Student: The site features a phenylalanine just after two prolines, in a loop of xanthine dehydrogenase from Pseudomonadota. The target sequence is: MSVLSALAQKPSRVTCEALVVDVKGSAPTAIGRSLALRGDDALLGTVGGGQMEYSVLNHLRGNDNWPARLEFVLGTKEDQCCGGRVAIALIDVPPFFSGLYDAGAARVYQVDERGFLHLIAGITQHGQRRGDSVAWNLLENIYHPGFSEDGAYFFLPSVQQQSVWVFGAGHVGRAFAKLAVGLDFQITVFDDRSDWAVPEAFPEEITLKKNCTPESFRELPHSDIVLIMTYSHAQDYALLEHFLNQPLTYLGVIASQSKCARFQHQLIRSGHQIPECLHMPMGLPGMGKKPSEIAVSILAELLQLRQKGAIPCQF

The starting minibinder, 68 residues long, is: MAERLRRAMERLERLLASASAKSESLREEAEAWRDYFRRLLRRYGSFEEIVFFNEDVASLEEFLDAAE

Predicted starting complex, target first:
């Protein structure tokens, strides 16, 4: 019997899930976080870790008759004024839907008369649909996890990586790419200098492009976030002018105050309106001048905007 | 829907009784369906109280149709 034959015989299935459905106050989790348990006891995801997660796992693993929800009150020290409350639904996963968990699918749950959540539909990141077709349509306009207005459904939209185009493979672009990996950004770095656009300078997850022309962008999937940080002020301005009138969520330019003033003046003289999505200079102020500090300031600004809903939320 | 689920569970038990070696993935999926509905029966007490969603029963029937 070969190793390949043995491996083909027993794919592990997701059998149950714990899903955060409500959070009040301060808690180390968010609505929509999910922990799924496979038949071989492997775990997918988290509901926030710590003692809360161990208690959740004990219910999933050893309890045949669990409540629809677990309630946790997260205490604080005496020098704190409040603690958080977390409600976690315990869910049986039908075999028909177990594959949705490996695919990162958006999911719809129906709430029954006893308060249990039942998975009724999902859409994978590749567009494969399973379950109730009416429920699929409800998902298409849902960007945040939560209950429907009447409480009959719970919606869990998919987490999608947001595309970011970075123009410049210099020290700041390299530092940004290294930090942004793992924060749900899909990074493409453009630089027309062959000795800077080298794969060895970037994480493997980064798409690296040597052409910075509009014709080369047309072949790529759309990006809502554009960061301009090339070696050339003239190139920076040309890119800024190209992207200024496109439907972007964030358009950023690395710049000194004098460069910002000059570029803004030139845009206005040329008849352009300054869109709200333009961040020039990009990044939070006062974070330092080293490439990694600048990269952190840019990433921090992007994360703040994501939290405020100005950049689409992934949960 | 309760009668439909009862019939589907009977079909499922017959399939499990007849599984063969070339059917290992088929047997595992059939066991997953049995275990799922058995958990629901314990939780809700009867077939009449389980049947909320056409998709669960229809999906089981589709699996059974393909397996037979």
């Amino acid at each position: 019997m070969s190793v390949l034959s043995a491996l083909a015989q027993k794919p592990s299935r997701v059998t149950c899930e714990a899903l955060v459905v409500d959070v009040k106050g301060s808690a180390p989790t968010a609505i929509g976080r999910s922990l799924a348990l496979r038949g071989d006891d492997a775990l997918l995801g988290t509901v926030g870790g710590g003692q809360m997660e161990y208690s959740v796992l004990n219910h999933l693993r050893g309890n045949d008759n669990w409540p629809a929800r677990l309630e946790f009150v997260l205490g604080t020290k005496e020098d704190q004024c409040c603690g958080g409350r977390v409600a976690i639904a315990l869910i049986d996963v039908p075999p028909f839907f177990s594959g949705l968990y490996d695919a990162g699918a958006a999911r719809v749950y129906q709430v029954d008369e006893r308060g249990f959540l039942h998975l009724i539909a999902g859409i994978t990141q590749h567009g494969q649909r399973r379950g109730d077709s009416v429920a699929w349509n409800l998902l298409e306009n849902i960007y945040h996890p939560g209950f429907s207005e009447d409480g009959a459904y719970f919606f869990l939209p998919s987490v999608q990586q947001q595309s970011v185009w970075v123009f410049g493979a210099g020290h700041v672009g390299r530092a940004f790419a290294k930090l942004a990996v793992g924060l749900d950004f899909q990074i493409t770095v453009f630089d027309d200098r062959s000795d800077w656009a080298v794969p060895e300078a970037f994480p493997e997850e980064i798409t690296l492009k040597k052409n910075c022309t509009p014709e080369s962008f047309r072949e790529l999937p759309h990006s809502d976030i554009v960061l301009i940080m090339t070696y050339s002020h003239a190139q920076d301005y040309a890119l800024l002018e190209h992207f200024l009138n496109q439907p972007l969520t964030y358009l950023g330019v690395i710049a000194s105050q004098s460069k910002c003033a000059r570029f803004q003046h030139q845009l206005i003289r040329s008849g352009h309106q300054i869109p709200e999505c333009l961040h020039m200079p990009m990044g939070l102020p006062g974070m330092g001048k080293k490439p990694s500090e600048i990269a952190v300031s840019i990433l921090a600004e992007l994360l703040q905007l994501r939290q405020k809903g100005a950049i689409p939320c992934q949960f | 829907m309760a009668e439909r689920l009862r019939r589907a569970m009977e079909r499922l038990e017959r399939l499990l009784a007849s599984a063969s070696a070339k059917s290992e993935s088929l047997r595992e999926e059939a066991e997953a369906w049995r275990d799922y509905f058995r958990r629901l029966l314990r939780r809700y007490g009867s077939f009449e109280e389980i049947v909320f969603f056409n998709e669960d029963v229809a999906s089981l029937e589709e699996f059974l149709d393909a397996a037979e």

Tutor: Every structure and outcome we discuss comes from computation, and only experiments could confirm them.

Student: The first round changes binder Arg43 to Glu, Phe52 to Tyr and Glu55 to Asp. On the target, Arg43 pairs with Asp92 and contacts Asp64, Trp66, Arg114 and Phe116. Phe52 touches His118, and Glu55 meets Gly131 and Asp132. What happens?

Tutor: The variant ranks far worse, with no reliable bound arrangement. Placing a negative charge near the target's aspartates is a plausible cause, but the mutations come together, so blame is uncertain.

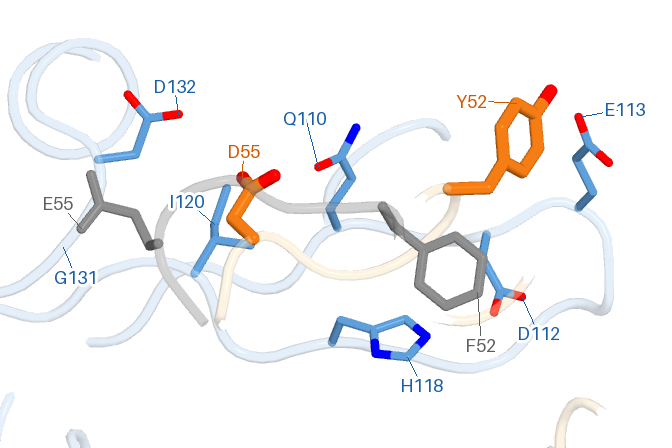
Phe52 to Tyr and Glu55 to Asp, overlaid on the earlier pose near target His118 and Asp132, with old side chains gray, new ones orange and target residues blue. Here and below, any dashes link polar atoms that lie close in one sampled model; a bond that most other predictions lack is treated as absent in the text.

Student: What about Tyr44 to Val? This second-helix tyrosine hydrogen-bonds to target Asp112 and His118 and rests against Arg114.

Tutor: It is a poorer predicted binder, and its placement is uncertain. Valine has neither the ring's reach nor its hydroxyl, so it probably cannot replace those interactions.

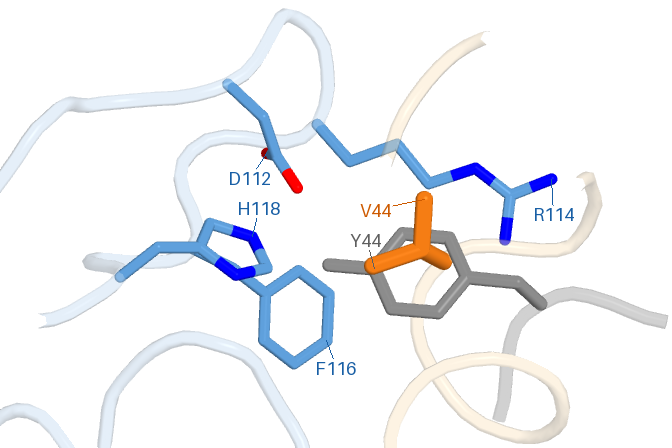
Tyr44 to Val, with target Asp112, Arg114 and His118.

Student: And Phe52 to Tyr alone, in the binder loop beside target His118?

Tutor: It ranks level with the baseline and is not kept. The tyrosine touches target Glu113 instead, and binder Glu55 loses target Gly131. By itself, this mutation does not explain the first round.

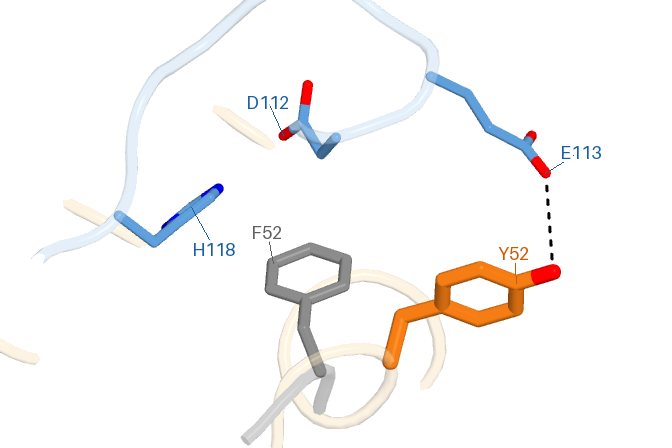
Phe52 to Tyr, with target Glu113 and His118.

Student: Next come Glu29 to Leu, Phe53 to Tyr and Ser59 to Ala. Glu29 forms a salt bridge with target Arg13, Phe53 lies against target Gln110, His118 and Ile120, and Ser59 touches target Phe96.

Tutor: Together they come out far behind in the prediction, without a dependable pose. Leucine cannot form the salt bridge, and an added hydroxyl may not suit position 53, but neither effect is isolated.

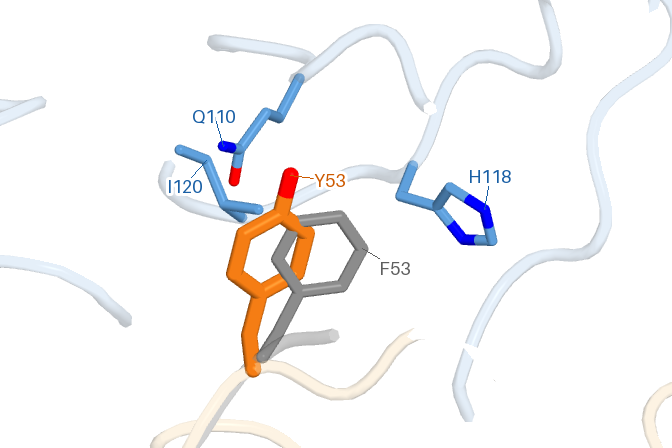
Phe53 to Tyr, overlaid on the earlier pose near target Gln110, His118 and Ile120.

Student: What does Phe52 to Ser do, removing the ring that touches target His118?

Tutor: The predicted effect is neutral, so the baseline stays. Serine makes no lasting contact, suggesting that ring is dispensable. Binder Arg43 and Tyr44 pick up target Pro67, while bonds from binder Arg39 and Arg43 to target Thr15, Asp64 and Asp92 drop away.

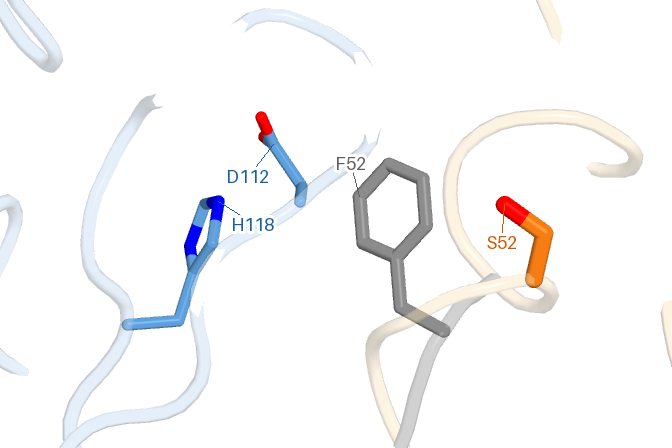
Phe52 to Ser, with target Asp112 and His118.

Student: How about Tyr36 to Ile? From the second helix, this ring lies along target Asp92, Val93, Pro94 and Pro95.

Tutor: That gives a much poorer predicted binder, which cannot be placed with confidence. Aromatic faces stack well on prolines, and the shorter, branched isoleucine probably cannot cover this stretch.

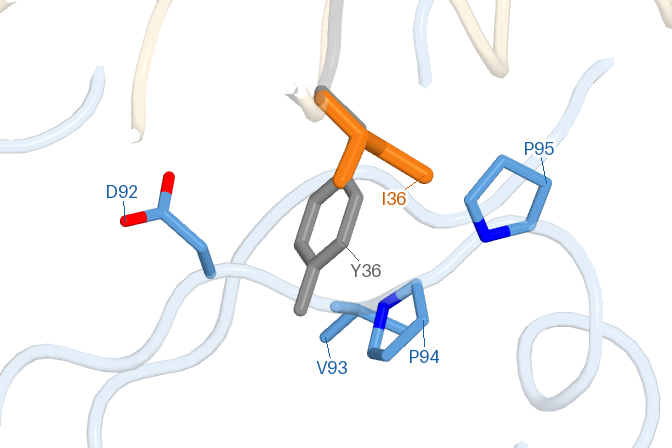
Tyr36 to Ile, overlaid on the earlier pose beside target Asp92 through Pro95.

Student: Glu24 to Phe changes a second-helix residue with no stable target contact. How does it fare?

Tutor: It ranks about the same and is dropped. The phenylalanine does not engage the target either. Binder Ser59 and Glu62 gain polar contacts with target Arg130, without evident benefit.

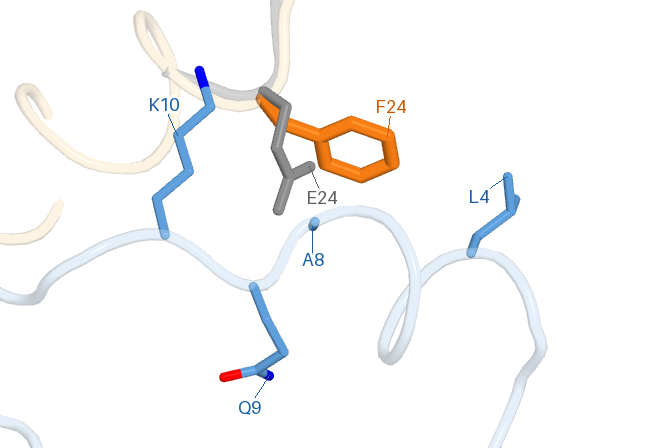
Glu24 to Phe, with target Leu4, Ala8, Gln9 and Lys10.

Student: And Val51 to Pro? This loop valine also lacks a stable contact.

Tutor: It ranks better and becomes the baseline. The proline settles against target Asp112 and His118, although binder Glu49 loses its salt bridge to target Arg114, and binder Phe53 loses His118. Proline restricts the backbone, so it may steady the loop as well as add contact.

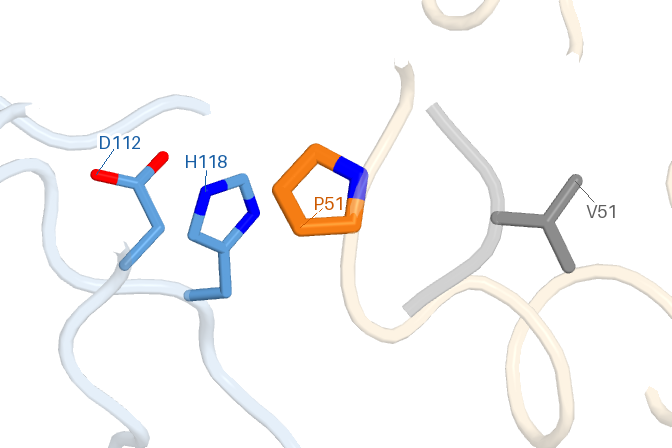
Val51 to Pro near target Asp112 and His118, with the old binder overlaid on the new pose.

Student: With Pro51 in place, what about Arg43 to Gln? The arginine pairs with target Asp92, touches Phe116, and hydrogen-bonds to Asp64 and Arg114.

Tutor: The predicted effect is negative. Glutamine keeps the backbone bond to target Arg114, touches Trp66 and bonds to Pro67's backbone, but forms no salt bridge. Losing positive charge beside an acidic patch is the likely cost.

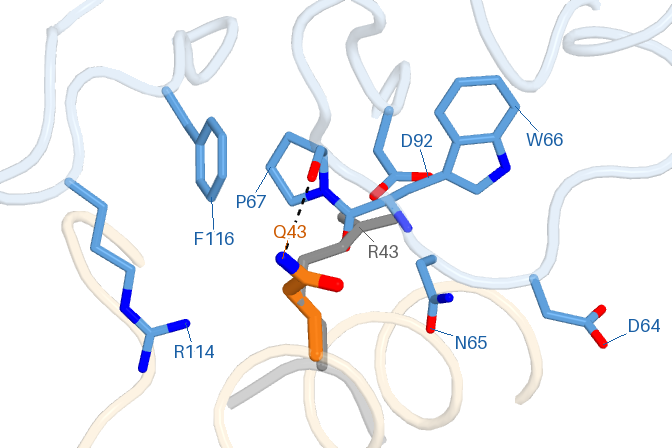
Arg43 to Gln, with target Asp64, Trp66, Pro67 and Asp92.

Student: The next round combines Phe52 to Ile, Glu55 to Ser and Ala58 to Glu. Phe52 now touches target Gln110, Val111, Asp112 and His118. In the third helix, Glu55 meets target Gly131 and Asp132, while Ala58 has no regular partner.

Tutor: This set comes out ahead in the prediction, and all three carry forward. Ile52 and Glu58 make no lasting contact. Ser55 keeps the old partners and adds target Phe96 and Ile120, while binder Phe53 regains target Gln110, His118 and Ile120. A small, neutral residue may fit better beside Asp132, though no single mutation can take the credit.

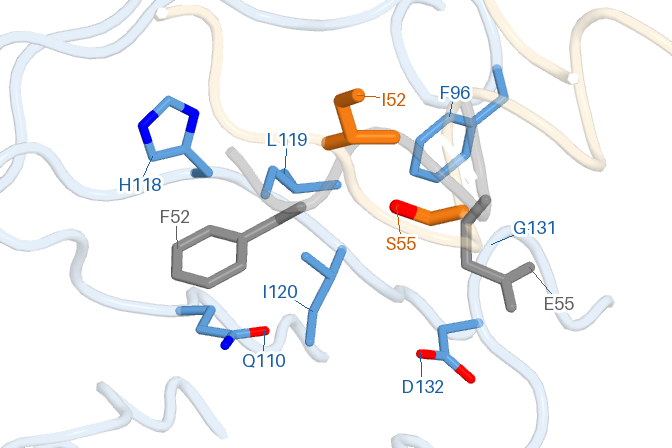
Glu55 to Ser and Phe52 to Ile, with target Phe96, His118, Ile120 and Asp132.

Student: What of Ser25 to Glu, Phe53 to His and Ser59 to Ala? Ser25 has no stable contact, Phe53 covers target Gln110, His118 and Ile120, and Ser59 meets target Phe96.

Tutor: The variant ranks far worse. His53 hydrogen-bonds to target Asp132 but loses His118, Ala59 still touches Phe96, and Glu25 stays unengaged. Binder Tyr44 also loses its bond to target Asp112, and other packing slips. A more polar ring may suit position 53 poorly, but the accompanying mutations could contribute.

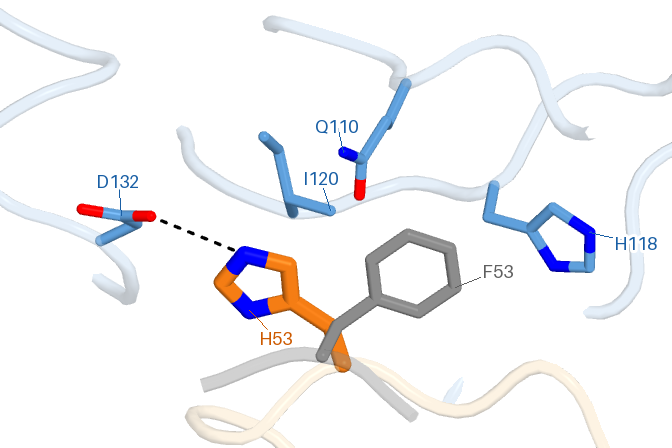
Phe53 to His, with target Gln110, His118, Ile120 and Asp132.

Student: Then Leu41 to Arg, at a second-helix position with no regular target partner?

Tutor: It is a better predicted binder and becomes the baseline. Arg41 has no lasting target contact either. Binder Glu28 gains packing against target Arg13, but the contacts do not clearly explain the improvement.

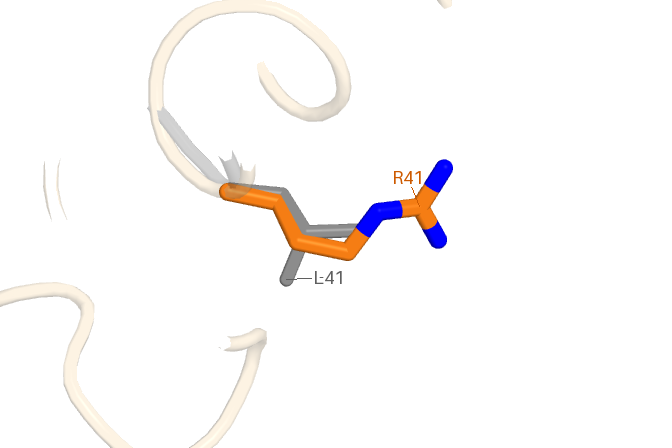
Leu41 to Arg, with no target residue near enough to draw.

Student: Now Arg41 to Ile, Phe53 to Tyr and Ser55 to Phe. Arg41 has no target partner, Phe53 meets target Gln110, His118 and Ile120, and Ser55 touches target Phe96, Ile120, Gly131 and Asp132.

Tutor: The predicted effect is strongly negative. Ile41 stays unengaged and Tyr53 keeps the same neighbors, but Phe55 loses Ile120 and Asp132, and binder Glu28 loses target Arg13. Bulk at 55, the hydroxyl at 53 or the removal of Arg41 could each be responsible.

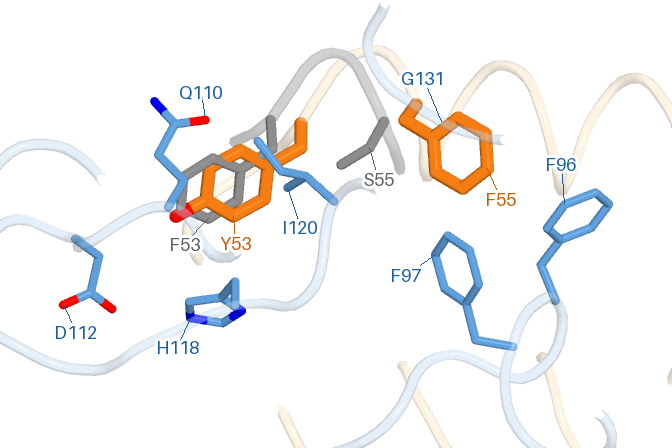
Ser55 to Phe and Phe53 to Tyr, with target Phe96, His118, Ile120 and Gly131.

Student: What about Trp33 to Lys? This second-helix tryptophan rests on target Pro95 and Phe96.

Tutor: It falls far behind in the prediction. Lysine touches both residues, and binder Phe37 reaches Phe96 too, but binder Ala32 loses Pro95 and Glu28 loses target Arg13. A flexible, charged chain is probably a poor substitute for a broad ring on this nonpolar patch, even with the same partners.

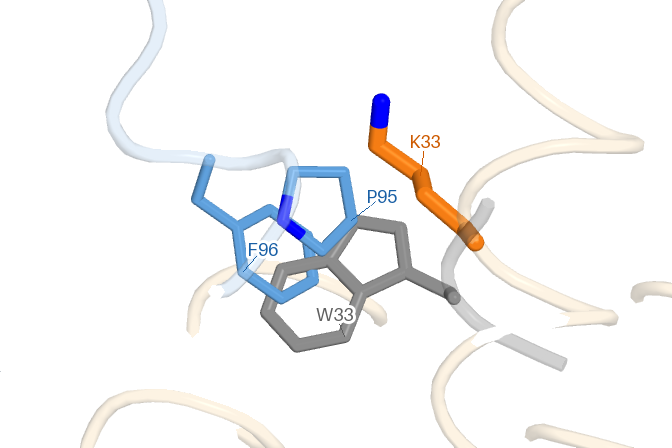
Trp33 to Lys, with target Pro95 and Phe96.

Student: And Arg43 to Lys? In this baseline, the arginine touches target Trp66 and Phe116, bonds to Pro67's backbone and sits near the like-charged Arg114.

Tutor: The ranking is essentially unchanged, so arginine stays. Lysine keeps the packing and the hydrogen bond, and also leans on Pro67. Set beside the glutamine result, this suggests that positive charge matters more than arginine's particular shape.

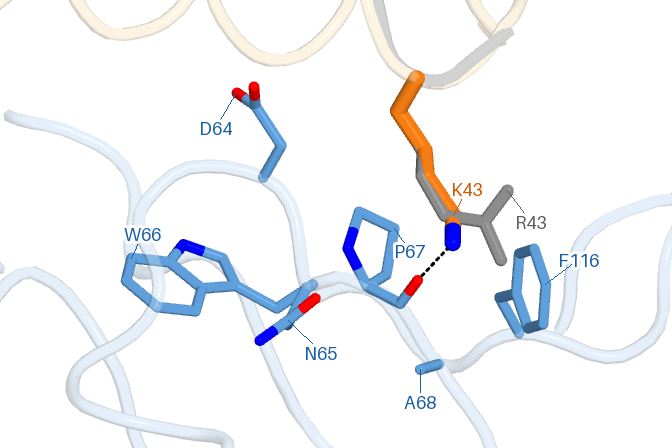
Arg43 to Lys, with target Trp66, Pro67 and Phe116.

Student: Which design is best overall?

Tutor: The one carrying Val51 to Pro, Phe52 to Ile, Glu55 to Ser, Ala58 to Glu and Leu41 to Arg. It ranks far better than the start, and its interface is confidently predicted. Its sequence is: MAERLRRAMERLERLLASASAKSESLREEAEAWRDYFRRLRRRYGSFEEIPIFNSDVESLEEFLDAAE

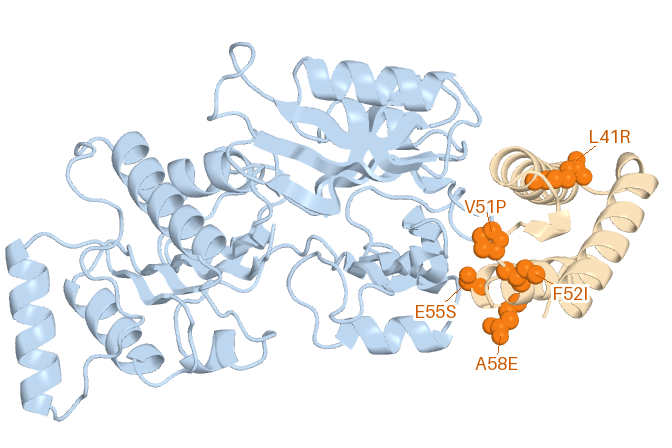
The final complex, with the target pale blue, the binder pale orange and side chains that differ from the start as orange spheres.

Student: So what does this target want from a binder?

Tutor: The predictions favor aromatic side chains along the second helix: Trp33 on target Pro95 and Phe96, Tyr36 along target Asp92 through Pro95, and Tyr44 bonding to target Asp112 and His118. They also favor arginine or lysine at binder position 43, while nearby Arg39 and Arg42 pair with target Asp92 and Asp64. Arg41 helps for unclear reasons.

In the binder loop, they favor Pro51 and tolerate varied residues at 52. Phe53 against target Ile120 and a small Ser55 appear preferable, though that evidence comes from combined mutations. The changes to avoid are swapping the rings at 33, 36 or 44 for smaller, nonaromatic side chains, removing the positive charge at 43 and, more tentatively, adding polarity at 53 or bulk at 55.